A binder for the polygalacturonase inhibitor-like protein of Iris pallida faced a mixed chemical problem. The site was a short, exposed strand bordered by leucine-rich loops, where backbone groups and charged side chains lay beside greasy surface. All structures and effects on binding described here were computed, and are plausible estimates rather than measurements.

Target sequence: MLTGTIPSTLFSKLRKGLLADLDLSENRLTGAIPKSFGSVAFSNVNLQDNKLTGDASFLFGKSKPAFQILLARNNLSFDLTNVEYSVKYLETLDLSHNEIYGSINEQITEASLDLSQNGSFDVSYNKLCGKIPRGGKFTPTEPDYFTHNKCLCGKPLPPCK

Starting minibinder of 68 residues: DEIDKMRIRMKGNTLFVYLETEKGDVLVIIWREKDNKRYNVIIYINGKEVKEYSFEDIDVLEVAVFFI

Predicted starting complex, target first:
Amino acid sequence: MLTGTIPSTLFSKLRKGLLADLDLSENRLTGAIPKSFGSVAFSNVNLQDNKLTGDASFLFGKSKPAFQILLARNNLSFDLTNVEYSVKYLETLDLSHNEIYGSINEQITEASLDLSQNGSFDVSYNKLCGKIPRGGKFTPTEPDYFTHNKCLCGKPLPPCK
Amino acid sequence: DEIDKMRIRMKGNTLFVYLETEKGDVLVIIWREKDNKRYNVIIYINGKEVKEYSFEDIDVLEVAVFFI
Repeated sequence: MLTGTIPSTLFSKLRKGLLADLDLSENRLTGAIPKSFGSVAFSNVNLQDNKLTGDASFLFGKSKPAFQILLARNNLSFDLTNVEYSVKYLETLDLSHNEIYGSINEQITEASLDLSQNGSFDVSYNKLCGKIPRGGKFTPTEPDYFTHNKCLCGKPLPPCK
Repeated sequence: DEIDKMRIRMKGNTLFVYLETEKGDVLVIIWREKDNKRYNVIIYINGKEVKEYSFEDIDVLEVAVFFI
């Protein structure tokens, strides 16, 4: 079981634009995810089941190469409203069981997440609000991935008021 | 600036750091001894063991940074 914080220099010697793969899941890591990770080209980030806090918005973006981002069961807290999702690569996103707030960006309907195939999206147990986007390949059918938020609405949850 | 790919994974009690470099592939393996205070490090270059180290009383991720 790892303890302590994630060093900000962990990937500093990786040549810019080349791929990194990180799995430090199921540990006791504390503190923030280093902002320097925003410039790292991750193919996979698995930091779930830790005690991480703060922002993770810098791991996302239309051109990010990650196919999997697993951050579930931490103490992350940031505004998801303006977060954009990879248009080419992202297949699996689990942000469940955090303190994440704001709304889900409609841009996700233009992203690579294909919920009709093997795509996966879970934001349950957070502090999100707003209408759940629906369009393109982003066609959520399972309410369990959206429940236990502040005020999310729209299919697969009850309609917005 | 010599590292072309980096994978860092924890498996059980063992941390694996894989580096692809222009001069060869490096694998750093870091694990905890039975006494719970010591970490051992083995470094392989292109599949051949080249160095061993032992450390006490520091965070394993800081040990990893030292060898990267």

The binder's first strand paired with the backbone of target L19, D21 and D23, while its helix lay against target L2, P7 and L10. Each round mutated the best binder so far, called the parent sequence.

Round 1 combined I3→R and M6→F. Binder loop residue I3 had touched target K13 and L14, and first-strand M6 had touched target F11 and L14. Given these mutations, the binder was predicted to bind worse. No reliable pose emerged, so disruption of the packing around target L14 was only a possible explanation.

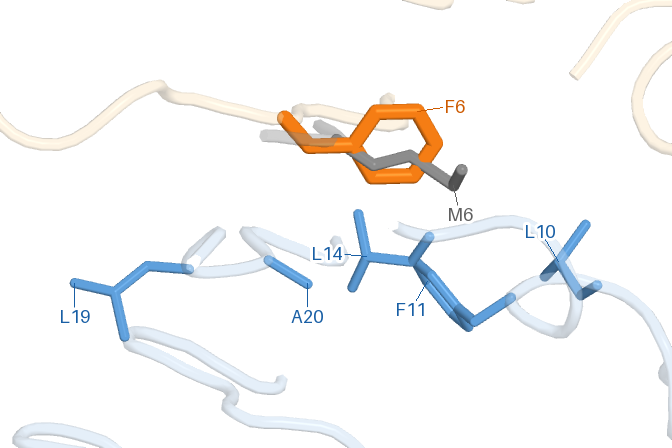
M6→F near target F11 and L14, with the old side chain gray, the new one orange and target residues blue. Here and below, any dashes link polar atoms that lie close in one sampled model; the text follows the consensus of the predictions, so the two can differ.

Round 2 paired I8→Q with E22→R. First-strand I8 had nestled against target L10, F11 and L22, while loop residue E22 formed a salt bridge with target R15. Predicted affinity came out far behind the parent sequence. The variant's placement was uncertain; an amide in a greasy patch or repulsion between arginines could have been responsible.

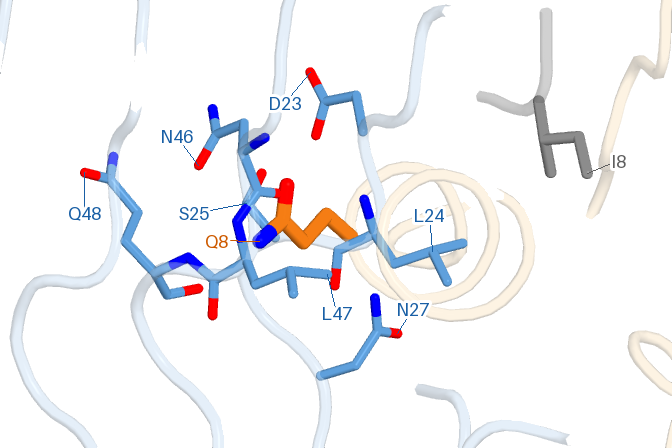
I8→Q overlaid on the earlier pose, near target D23, L24 and N27.

Round 3 introduced K5→Y in the first strand and N13→E in a loop. K5 had only grazed target L14 and L19, and N13 target M1. The prediction: a far better binder. Y5 packed against target L19, A20 and D21 and hydrogen-bonded to D21, whereas E13 still only brushed M1. The ring's broad face and polar tip suggested an explanation, although neither mutation was tested alone. Both were carried forward.

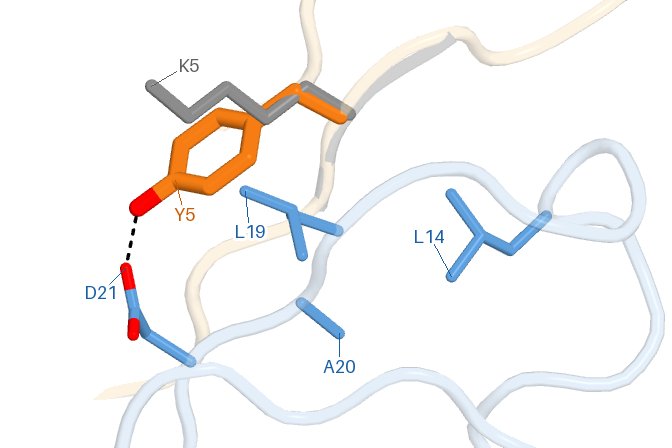
K5→Y beside target L19, A20 and D21.

In round 4 the binder was changed by L15→I and I68→E. Second-strand L15 had scarcely reached target L24; terminal I68 had rested against target K13 and hydrogen-bonded to it through the backbone. Severe impairment of predicted binding followed, with no dependable pose. Altered branching at position 15 or lost nonpolar contact at 68 may have outweighed any attraction between glutamate and lysine.

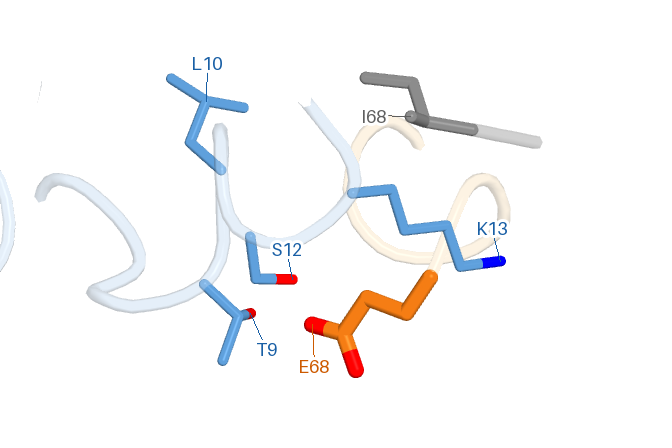
I68→E overlaid on the earlier pose, near target L10 and K13.

Round 5 tested M10→F, at a first-strand position touching target L2. The variant was predicted to be affinity-enhancing and became the parent sequence. F10 kept that contact and the backbone bond to target D23, and also reached target N27. The rigid ring probably covered this surface more fully, enough to offset the loss of binder E22's salt bridge with target R15.

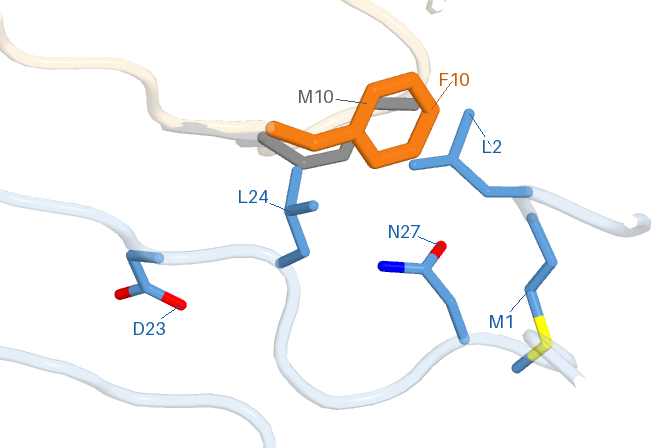
M10→F beside target L2, D23 and N27.

Round 6 made F10→Q and L15→Y, replacing the ring on target L2 and N27 and the leucine near target L24. With these mutations, the binder was expected to bind far worse. Q10 hydrogen-bonded to the backbone of target S25, and Y15 met target L2, L24 and N27, but binder E62 lost contact with target P7. The new contacts apparently could not repay the lost packing.

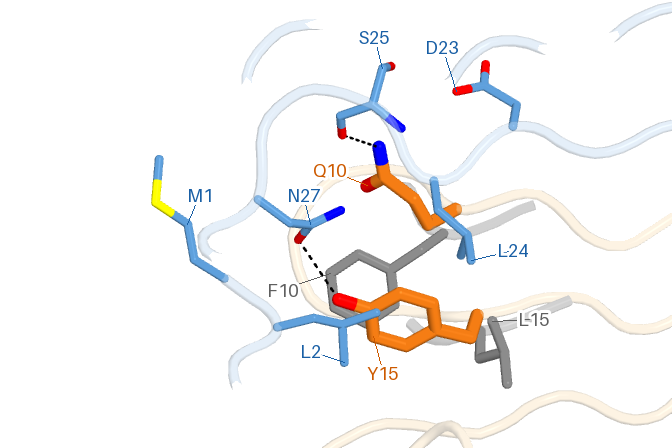
F10→Q and L15→Y among target L2, L24, S25 and N27.

Round 7 joined L61→Q to I68→L. Helix residue L61 had packed against target L2, P7 and L24, and I68 against target K13. Computed affinity fell far behind the parent sequence, and no trustworthy pose was found. Burying a polar amide at 61 seemed the likelier cost, but the two effects were not separated.

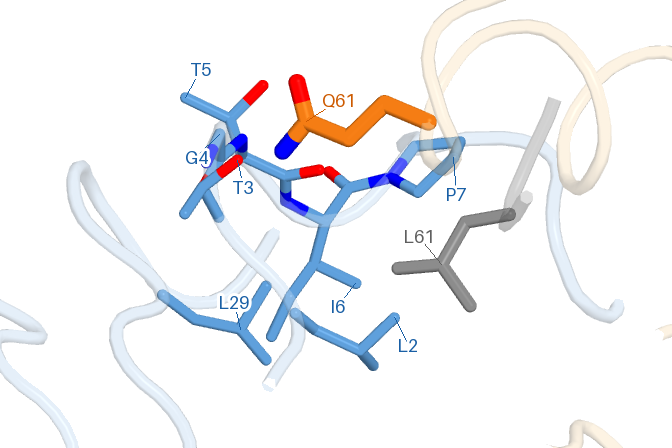
L61→Q overlaid on the earlier pose, near target L2 and P7.

Round 8 tried I8→Y and E13→M. I8 had occupied the patch of target L10, F11 and L22, and E13 by now hydrogen-bonded to the backbone of target M1. The modelled result: a much worse binder. Y8 retained the contacts and added a hydrogen bond to the backbone of target L10, while M13 merely skimmed target M1. Crowding by the ring or loss of the glutamate's bond might have been the cause.

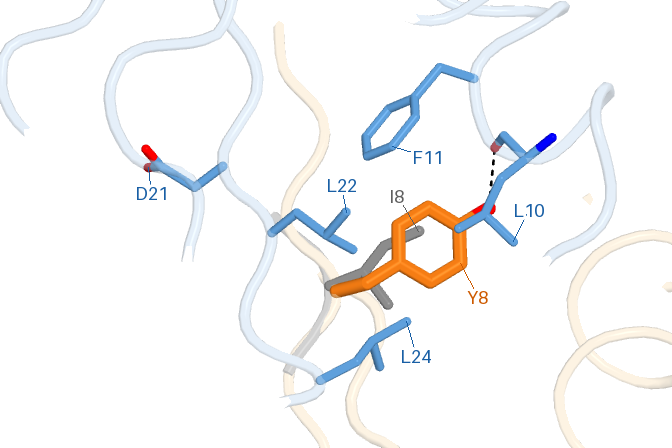
I8→Y against target L10, F11 and L22.

In round 9 the helix was changed by L61→D and E62→D. Both original residues had touched target P7, and L61 also target L2 and L24. A large predicted impairment followed. The complex could not be modelled with confidence, but aspartate is a poor helix former, and its charge at 61 would presumably have faced nonpolar neighbours.

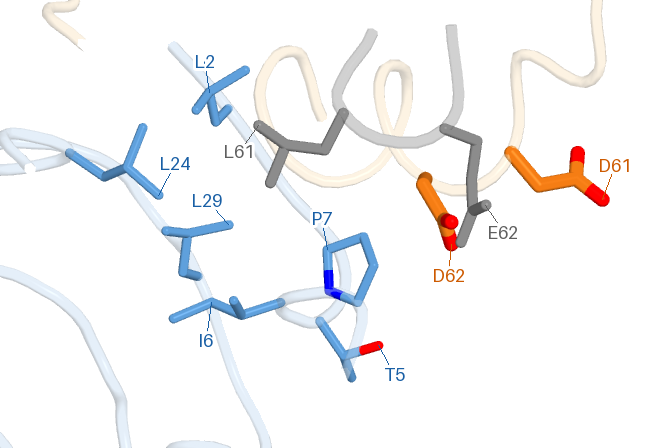
L61→D and E62→D overlaid on the earlier pose, near target L2, P7 and L24.

Round 10 applied I8→T and F10→K to the strand residues that had covered target L10, F11 and L22, and target L2 and N27, respectively. The computation classed this variant as strongly affinity-lowering and gave no secure pose. Making both side chains more polar probably weakened the strand's hydrophobic grip.

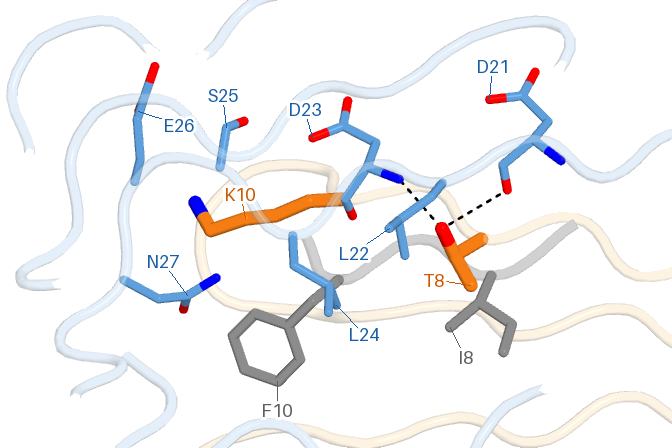
I8→T and F10→K along target D21 through N27.

Round 11 made E2→Q and R9→K. Loop residue E2 had leaned on target R15, and first-strand R9 on target D23. So altered, the binder was expected to bind about as well as before, and the parent sequence stayed. Q2 hydrogen-bonded to target R15 and K9 still touched target D23, so these conservative replacements seemingly did similar work.

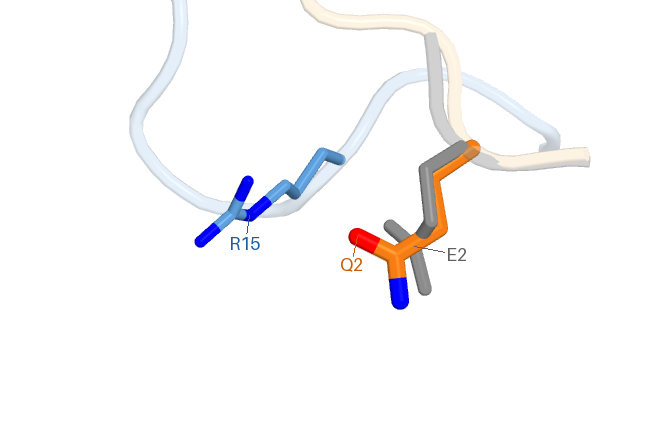
E2→Q beside target R15.

Round 12 examined Y5→R, replacing the ring that lay across target L19, A20 and D21. Predicted affinity came out behind the parent sequence. R5 formed a salt bridge with target D21 but gave up the packing, suggesting that surface coverage mattered more here than charge pairing.

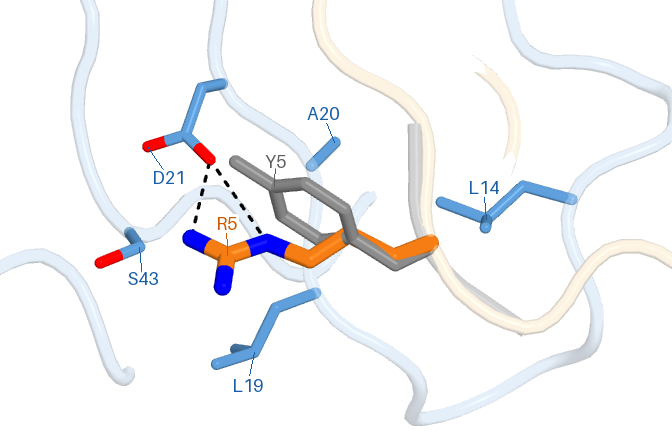
Y5→R near target L19, A20 and D21.

Round 13 combined Y5→V, at that same ring, with E62→W, where the helix touched target P7. The prediction: a far poorer binder. W62 still met target P7, but V5 hardly reached target L14 and L19. Valine was probably too short to replace tyrosine, though the bulky tryptophan may have contributed.

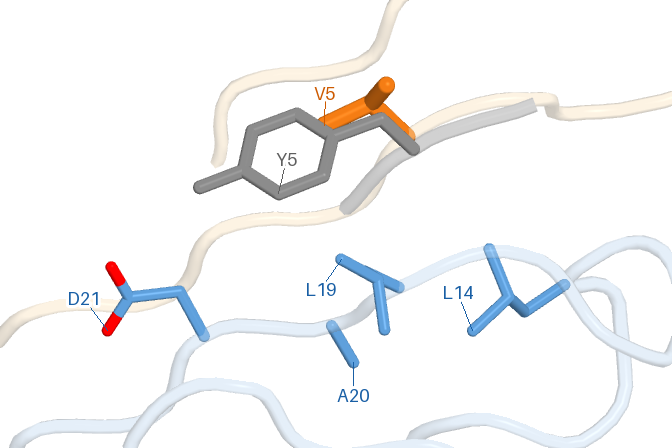
Y5→V near target L14, L19 and D21.

In round 14 the binder was changed by I42→K and E49→L, in the fourth and fifth strands, where neither residue had made steady contact with the target. Enhancement of predicted binding followed, and both mutations were kept. The new residues made no steady contact either, so the interface did not explain the gain.

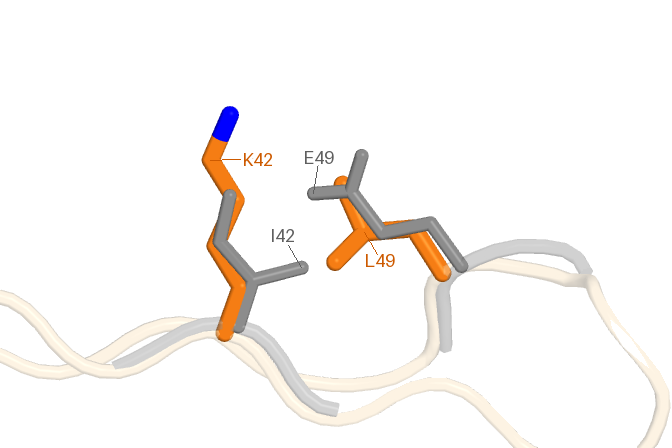
I42→K and E49→L, with no target residue close enough to draw.

Round 15 tested L15→V alone, at the second-strand leucine that had grazed target L24. The variant was predicted to be strongly affinity-lowering. V15 touched target L2 and binder F10 gained contact with target M1, but binder M6 lost its backbone bond to target L19. Leucine may have supported the strand pairing indirectly, consistent with the setbacks involving isoleucine and tyrosine here.

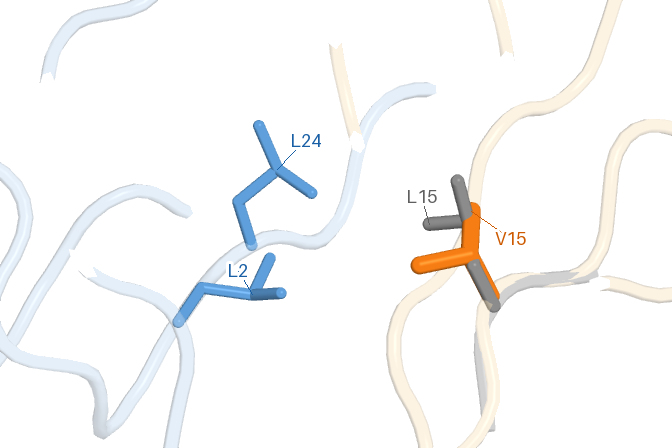
L15→V near target L2 and L24.

Round 16 paired D4→Y with R9→K. First-strand D4 had formed a salt bridge with target R15 and touched target L18, while R9 had touched target D23. Given this pair, the binder was predicted to bind worse. Both packing contacts survived, but the salt bridge did not. Because R9→K had been tolerated in round 11, the missing charge pair was the likelier cause.

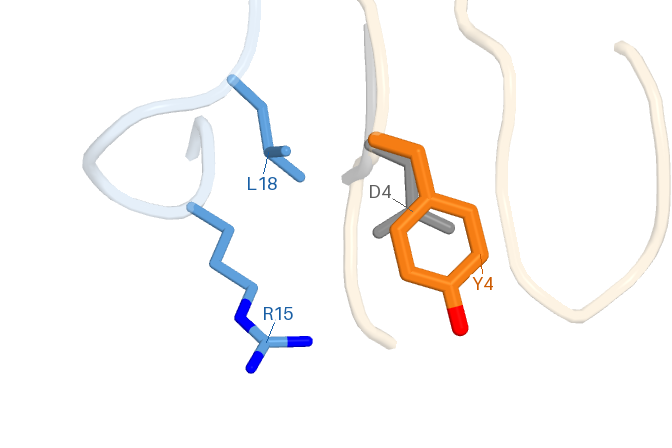
D4→Y beside target R15 and L18.

The best design was therefore that of round 14, carrying K5→Y, M10→F, N13→E, I42→K and E49→L. Its interface was confidently modelled, and it was predicted to bind far better than the starting design.

Final sequence: DEIDYMRIRFKGETLFVYLETEKGDVLVIIWREKDNKRYNVKIYINGKLVKEYSFEDIDVLEVAVFFI

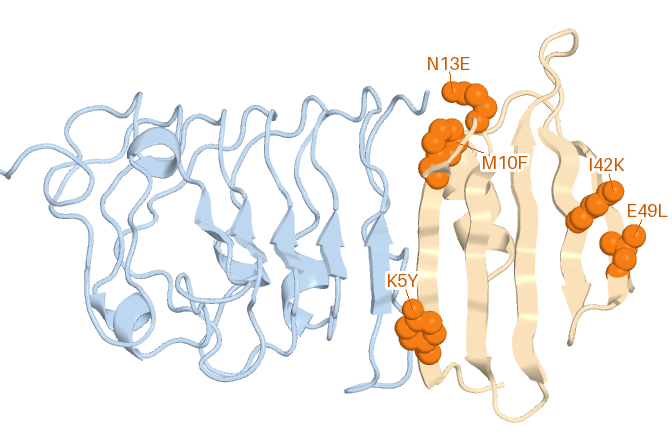
The final complex, with the target pale blue, the binder pale orange and the mutated side chains as orange spheres.

The predictions favored a binder whose first strand paired with target L19, D21 and D23, supported by nonpolar side chains: M6 and I8 around target F11, and F10 and helical L61 around target L2. Tyrosine suited binder position 5, where it offered both packing and a hydrogen bond to target D21. Acidic binder residues at 2, 4 and 22 faced target R15, although glutamine was tolerated at 2. Leucine was preferred at binder position 15 despite its slight contact, and K42 and L49 helped as a pair for reasons unknown. The predictions discouraged removing the ring at 5 or shortening L15. On the less certain evidence of paired mutations, they also discouraged losing the charge at 4 and placing polar groups at 8, 10 or 61, even where a new hydrogen bond formed.